Engineer: The target is a zinc-binding alcohol dehydrogenase family protein from Lactobacillaceae, possibly just one domain of it.

Target sequence: MQAAIIKEQGQTPILGEFPEPKAQEGKLLINVSAVALSNVAKARSMGTHYSSAGSFPRVAGMDGVGTLTNGQRVYFINSVTGSLAKQALVAPEVLIPIPDGLDNQTAASIANPGMSSYAALVYRAKIQPGDVVLINGASGTAGSLAVKMAYALGAKQVIVTGRGNAALTATGADAILATDTFDLNESTGQKAYATELAAIIPAVTIVLDYLYGNTATIIINTLAQTIGANHTIRYVQIGSIAGVETPIPAAALRSSKLILMGSGFRSVDDTDILTSIERTFQLALENHWTVPIQNFTLDEIEKAWQASSNPRPIITIN

The starting design, a 64-residue minibinder: SEEEKKKAEIMKLIAQALDIADEKGNPILTLFIMMEVEPEEDDDEPLDNMITHLKEFKELAKKA

The predicted pose of the binder on its target:
Amino acid sequence: MQAAIIKEQGQTPILGEFPEPKAQEGKLLINVSAVALSNVAKARSMGTHYSSAGSFPRVAGMDGVGTLTNGQRVYFINSVTGSLAKQALVAPEVLIPIPDGLDNQTAASIANPGMSSYAALVYRAKIQPGDVVLINGASGTAGSLAVKMAYALGAKQVIVTGRGNAALTATGADAILATDTFDLNESTGQKAYATELAAIIPAVTIVLDYLYGNTATIIINTLAQTIGANHTIRYVQIGSIAGVETPIPAAALRSSKLILMGSGFRSVDDTDILTSIERTFQLALENHWTVPIQNFTLDEIEKAWQASSNPRPIITIN
Amino acid sequence: SEEEKKKAEIMKLIAQALDIADEKGNPILTLFIMMEVEPEEDDDEPLDNMITHLKEFKELAKKA
Repeated sequence: MQAAIIKEQGQTPILGEFPEPKAQEGKLLINVSAVALSNVAKARSMGTHYSSAGSFPRVAGMDGVGTLTNGQRVYFINSVTGSLAKQALVAPEVLIPIPDGLDNQTAASIANPGMSSYAALVYRAKIQPGDVVLINGASGTAGSLAVKMAYALGAKQVIVTGRGNAALTATGADAILATDTFDLNESTGQKAYATELAAIIPAVTIVLDYLYGNTATIIINTLAQTIGANHTIRYVQIGSIAGVETPIPAAALRSSKLILMGSGFRSVDDTDILTSIERTFQLALENHWTVPIQNFTLDEIEKAWQASSNPRPIITIN
Repeated sequence: SEEEKKKAEIMKLIAQALDIADEKGNPILTLFIMMEVEPEEDDDEPLDNMITHLKEFKELAKKA
């Protein structure tokens, strides 16, 4: 079968012929249709001596979208034999059904980022129709999809902040505040950002924070000073690329109705995480979501491997 | 370069976290590794934070 093959540890994959997967007890054969190329898939190419499955040559890729032998379309979280091939073996417990009418490329691109925002909004923040959602870090894949997720779940208004004014504008949010023009390492820049933020957040009831770090301190203080006790604010910490620790003044917590919580590994039950992926697919279909992707074929694997991670490279396998 | 060294460390940490997930047979842990490692664009500041974050996540994953 055609596959993206890694011949030796640390090499990038090349197109080649690889043996079809052999039947294994308790495993299912998938005809692979699409694979989102992620940093995780690339990291598996390194094939560290810590990996018990790390023999070479091997098929690249980890997750994907495909069809079981019974005709059912599924997203698979992981594969036994690698996903960047015509066929793969998967465990039954890693499968999420894809509803009819949702295309393979969209399903492959949204499964993981949709899991993040759905779980944060539904299981942590407990979003209700009429909530107003602020998203910190909305220019990335996860944060930009969270805008669509918030509207689909009944948000009255979505407000976005972060780097990249063009990317924030492209989300279609009701209000945008880019951080590019503020020096957030300096107190004057922090104060200027807080002033602009205060003008757009008075109705906010939920925050999704994909960044954390110093931006979280500024947002939390500004919420406490602007909204205070007027209504409850459910602040959900999700990602921490801007910093893993940040000061939070006691007054921001004691003198407001702010609730600070997290959404991530172990904060949401495993079954709810799997449900979050399935619900993401259903909402994408129901709301006719289109997401930015870069399309490649399997024979373009070397080009796809070198492509920018945004928009998401998707390998279509025919 | 210093950027290339940081990217190589990130790739190593991801691979080590995946080995923990595979050893535990935990597909949910794999999903969260995928979520943690999708930065916007390359930037030295995010790379250092990513390294710190992945080290902490790897320790959390060992306890699961």

What is the site like?

Analyst: It combines hydrophobic target residues, including V40, M115, I241 and F265, with charged ones such as R44, R163 and D270. All three binder helices touch it, the second most extensively. Every structure and verdict here comes from computation, not measurement.

Engineer: The first trial is M11->G, in the binder's first helix. How does it fare?

Analyst: It is predicted to be damaging. Methionine lies against the target's K42 and A43, whereas glycine only grazes A43. The lost packing probably matters, as may glycine's tendency to loosen helices. The starting design remains the current lead.

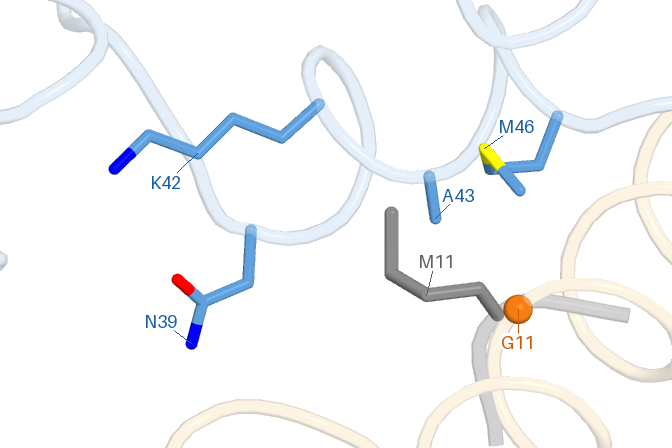
M11->G near target K42 and A43, with the old side chain gray, the new one orange and target residues blue. Here and below, any dashes link polar atoms that lie close in one sampled model; the description keeps to bonds found in a majority of the models.

Engineer: What about E56->G, in the third helix?

Analyst: That is predicted to be tolerated. The glutamate only brushes target V244, and glycine makes no lasting contact, so there seems little to lose. Mutations that make no difference are not carried forward.

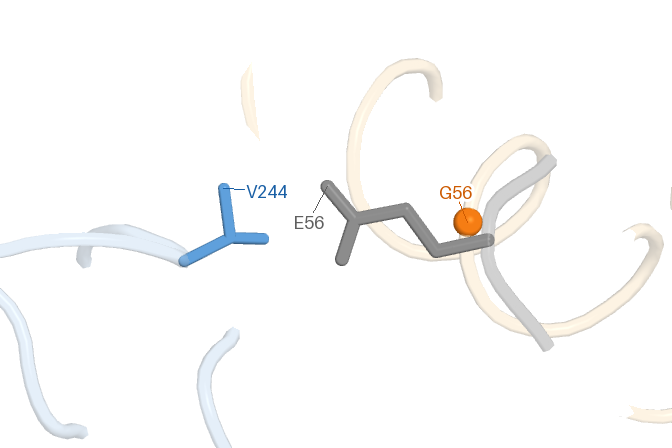
E56->G beside target V244.

Engineer: And T30->G, in the second helix?

Analyst: The prediction is neutral. Threonine rests on target M62 and I77, while glycine just skims V40. Those threonine contacts appear dispensable, though new ones elsewhere may compensate.

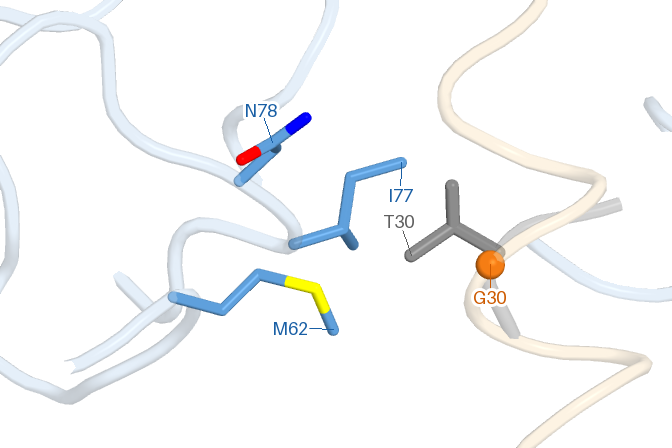
T30->G with target M62, I77 and N78.

Engineer: What does Q16->E do in the first helix?

Analyst: It is predicted to be harmless. Neither side chain steadily engages the target, which probably explains why the added charge goes unnoticed.

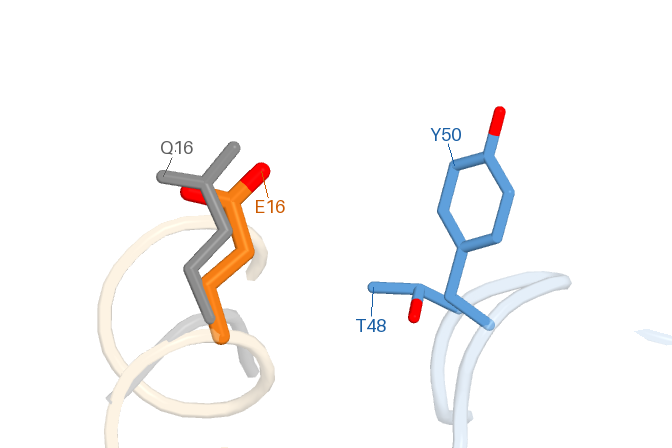
Q16->E near target T48 and Y50.

Engineer: Further along that helix, how about D22->Q?

Analyst: The calculation neither favors nor disfavors it. Aspartate forms a salt bridge with target R44, and uncharged glutamine finds no stable partner. That bridge apparently adds little, as often happens when water competes for the charges.

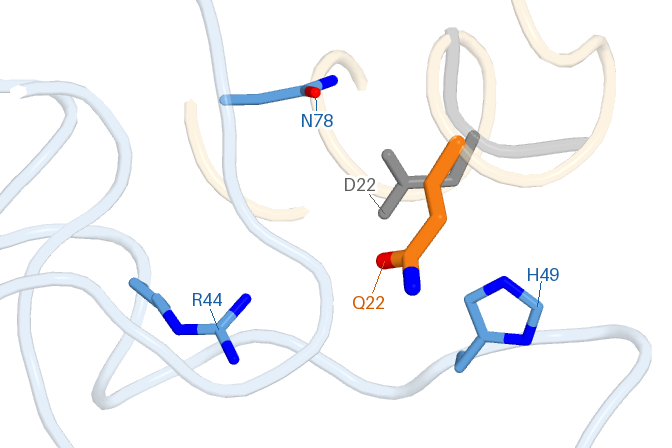
D22->Q with target R44, H49 and N78.

Engineer: And L18->H, in the same helix?

Analyst: This mutation is predicted to be neutral. Histidine keeps leucine's packing against target V40 and R44, and adds hydrogen bonds to R44 and the V40 backbone. These may merely repay the cost of taking a polar ring out of water.

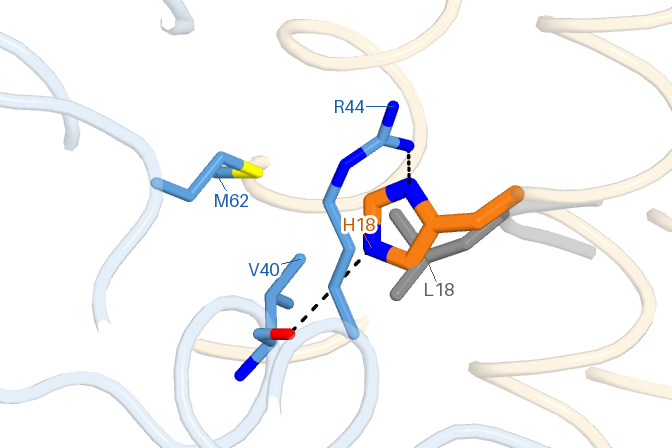
L18->H among target V40, R44 and M62.

Engineer: How does L31->Y, in the second helix, turn out?

Analyst: It is predicted to diminish binding. Leucine nestles among target I77, M115 and I277. Tyrosine keeps those neighbors and adds hydrogen bonds to target Y75 and the N112 backbone, but binder T30 parts from target I77, and binder L60 from target F265. The larger ring may nudge the binder out of position despite its extra contacts.

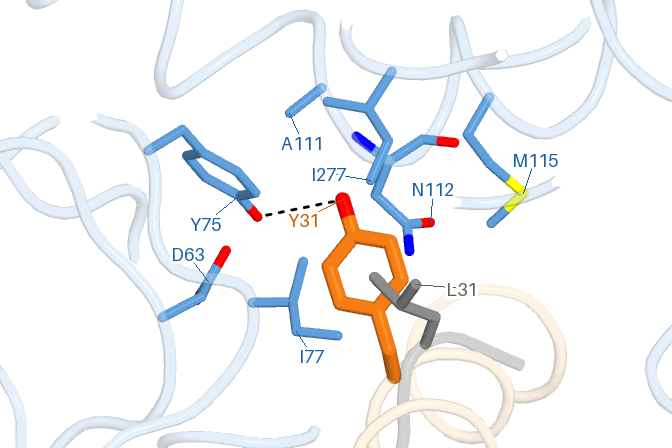
L31->Y with target Y75, I77, N112, M115 and I277.

Engineer: A turn further on, what about M34->H?

Analyst: It is predicted to be tolerated. Methionine touches target V40, M62, D63 and N112, of which histidine retains V40 and N112. Those may suffice, or new contacts from the binder's first helix may offset the loss.

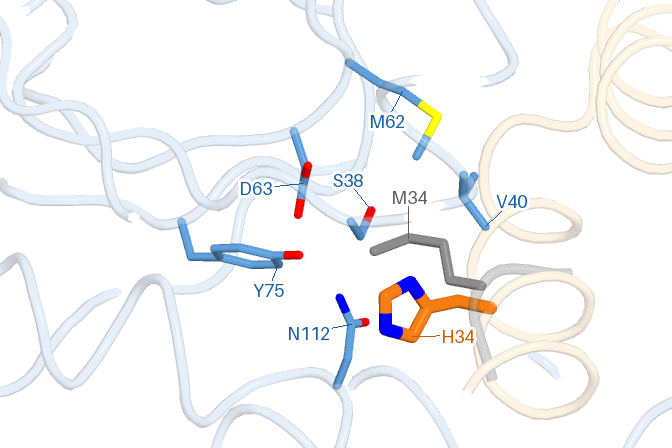
M34->H among target V40, M62, D63 and N112.

Engineer: What comes of H53->W, in the third helix?

Analyst: The swap is predicted to be harmless. Histidine's hydrogen bond to target S240 disappears, and tryptophan hardly reaches S240 or V244. The bond seems unnecessary, and the bigger ring finds no snug place on the target.

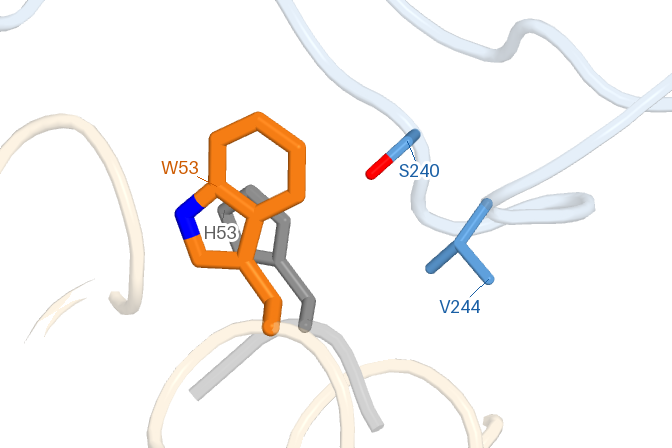
H53->W beside target S240 and V244.

Engineer: Back in the first helix, how does A15->D fare?

Analyst: It comes out neutral in the prediction. Alanine lightly touches target A43 and T48. Aspartate makes a salt bridge with target R44 and hydrogen bonds to S52 and the H49 backbone. The contacts don't clearly explain why this brings no gain.

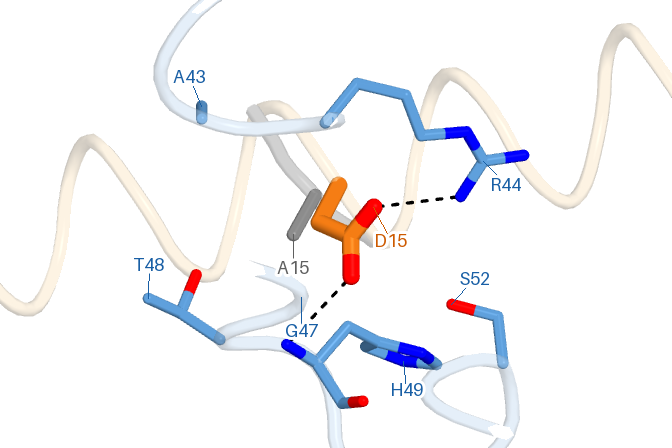
A15->D with target R44, H49 and S52.

Engineer: And F32->Q, in the second helix?

Analyst: That is predicted to be tolerated. Phenylalanine sits against target M115, G264, F265 and I273. Glutamine holds on to the last two and hydrogen-bonds to target D270, perhaps an even trade of hydrophobic packing for a polar interaction.

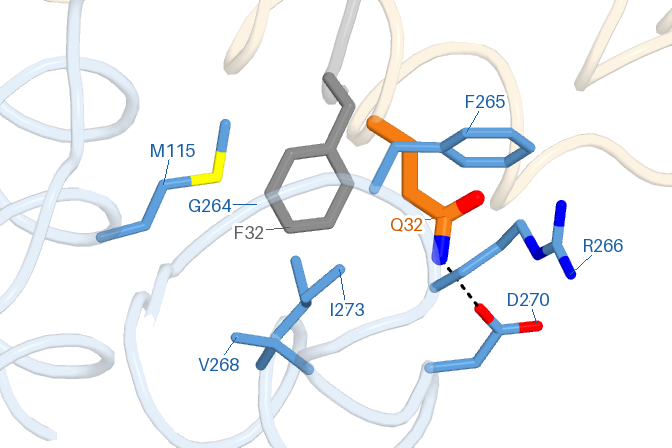
F32->Q with target M115, F265, D270 and I273.

Engineer: What about L29->R, a turn earlier?

Analyst: It is predicted to be severely deleterious. Both side chains lean on target F265, and arginine adds a salt bridge to D270. However, binder T30 loses target M62 and I77, and binder E56 comes close to the like-charged target E245. Since T30->G gives up that same packing without harm, a broader shift or the cost of burying charge is a likelier cause.

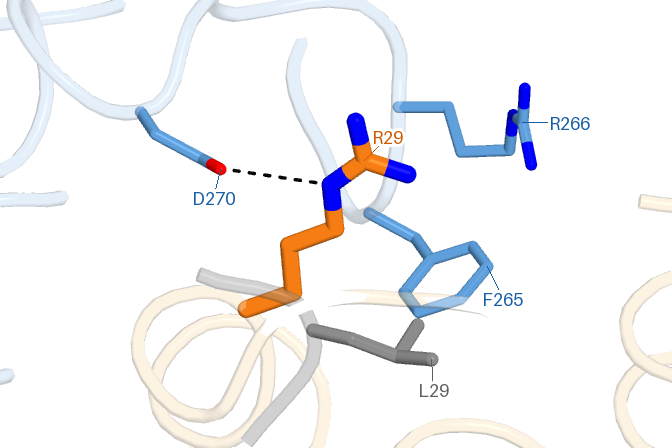
L29->R near target F265, R266 and D270.

Engineer: And next door, I28->V?

Analyst: This one is predicted to be advantageous, and it becomes the current lead. Isoleucine contacts target F265, D270, I273 and L274, while valine, one carbon smaller, keeps only D270 and L274. It may let the second helix settle more comfortably, although the contacts alone don't account for the gain.

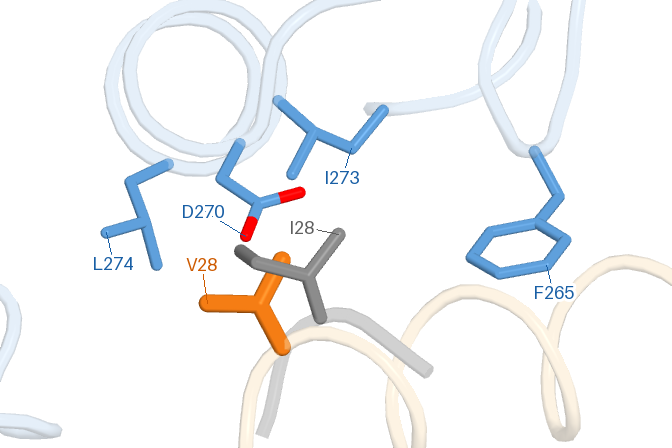
I28->V among target F265, D270, I273 and L274.

Engineer: With V28 in place, what does E40->M do, late in the second helix?

Analyst: It is predicted to boost binding and joins the current lead. Glutamate touches target G140 and hydrogen-bonds to the T141 backbone. Methionine instead lies against target N39, and the binder's neighboring E41 gains packing and hydrogen bonds there too. The benefit may come from this rearrangement as much as from methionine itself.

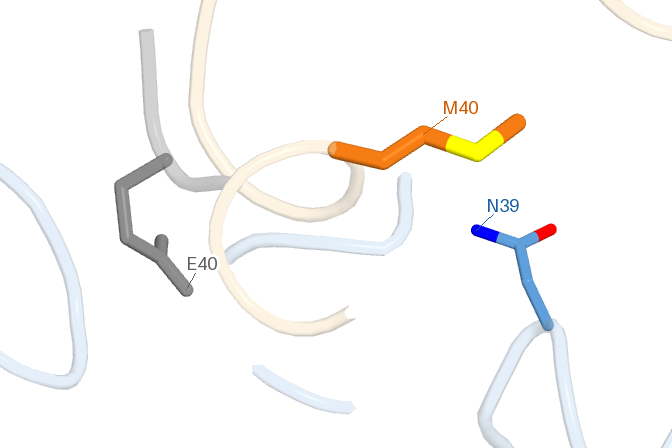
E40->M beside target N39, with the old binder laid onto the new pose.

Engineer: How about M35->V, in the middle of that helix?

Analyst: The calculation strongly disfavors it. Methionine reaches target M115, S116 and G264, whereas valine makes only glancing contact with N112, M115 and S116. Binder M40 also loses its hold on target N39. Valine is probably too short here, and its branching near the backbone suits a helix less well.

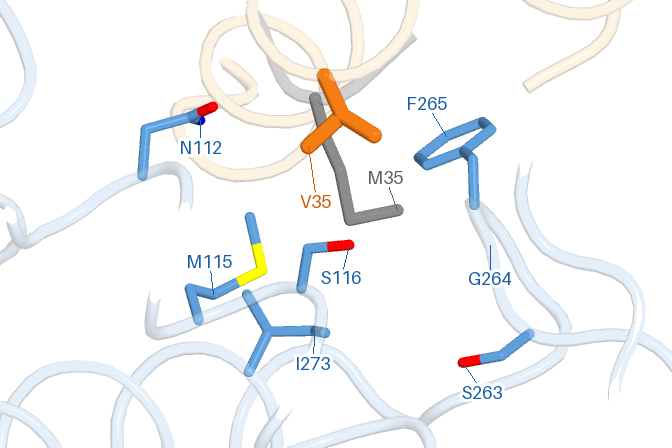
M35->V with target N112, M115, S116 and G264.

Engineer: Which design comes out best overall?

Analyst: The one carrying I28->V + E40->M. It is favored over the start, and its interface is predicted with confidence.

Its sequence: SEEEKKKAEIMKLIAQALDIADEKGNPVLTLFIMMEVEPMEDDDEPLDNMITHLKEFKELAKKA

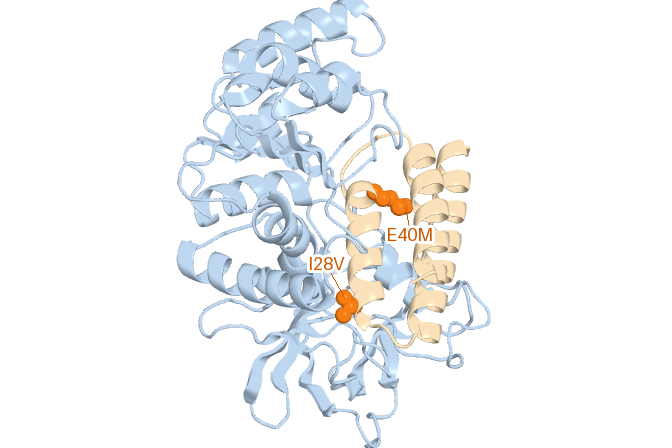
The final complex, with the target pale blue, the binder pale orange and the side chains from I28->V + E40->M as orange spheres.

Engineer: So what does this target want from a binder?

Analyst: The predictions favor a well-fitted hydrophobic face on the second helix. That means leucine at 29 against target F265, leucine at 31 among target I77, M115 and I277, and a long, flexible methionine at 35 reaching target M115 and S116. In the first helix, they favor keeping methionine at 11 against target K42 and A43. They also prefer the smaller valine at binder position 28 and uncharged methionine at 40. Each preference rests on a single comparison, so other side chains might serve.

Engineer: And what should a designer avoid?

Analyst: On the binder, the predictions argue against arginine at 29, a short branched residue at 35, a bulky polar ring at 31 and removing the side chain at 11. Positions 15, 16, 18, 22, 30, 32, 34, 53 and 56 each accept the mutation tried, though that need not hold in combination. Extra hydrogen bonds and salt bridges do not reliably improve predicted binding here, and side-chain size and fit appear to matter more.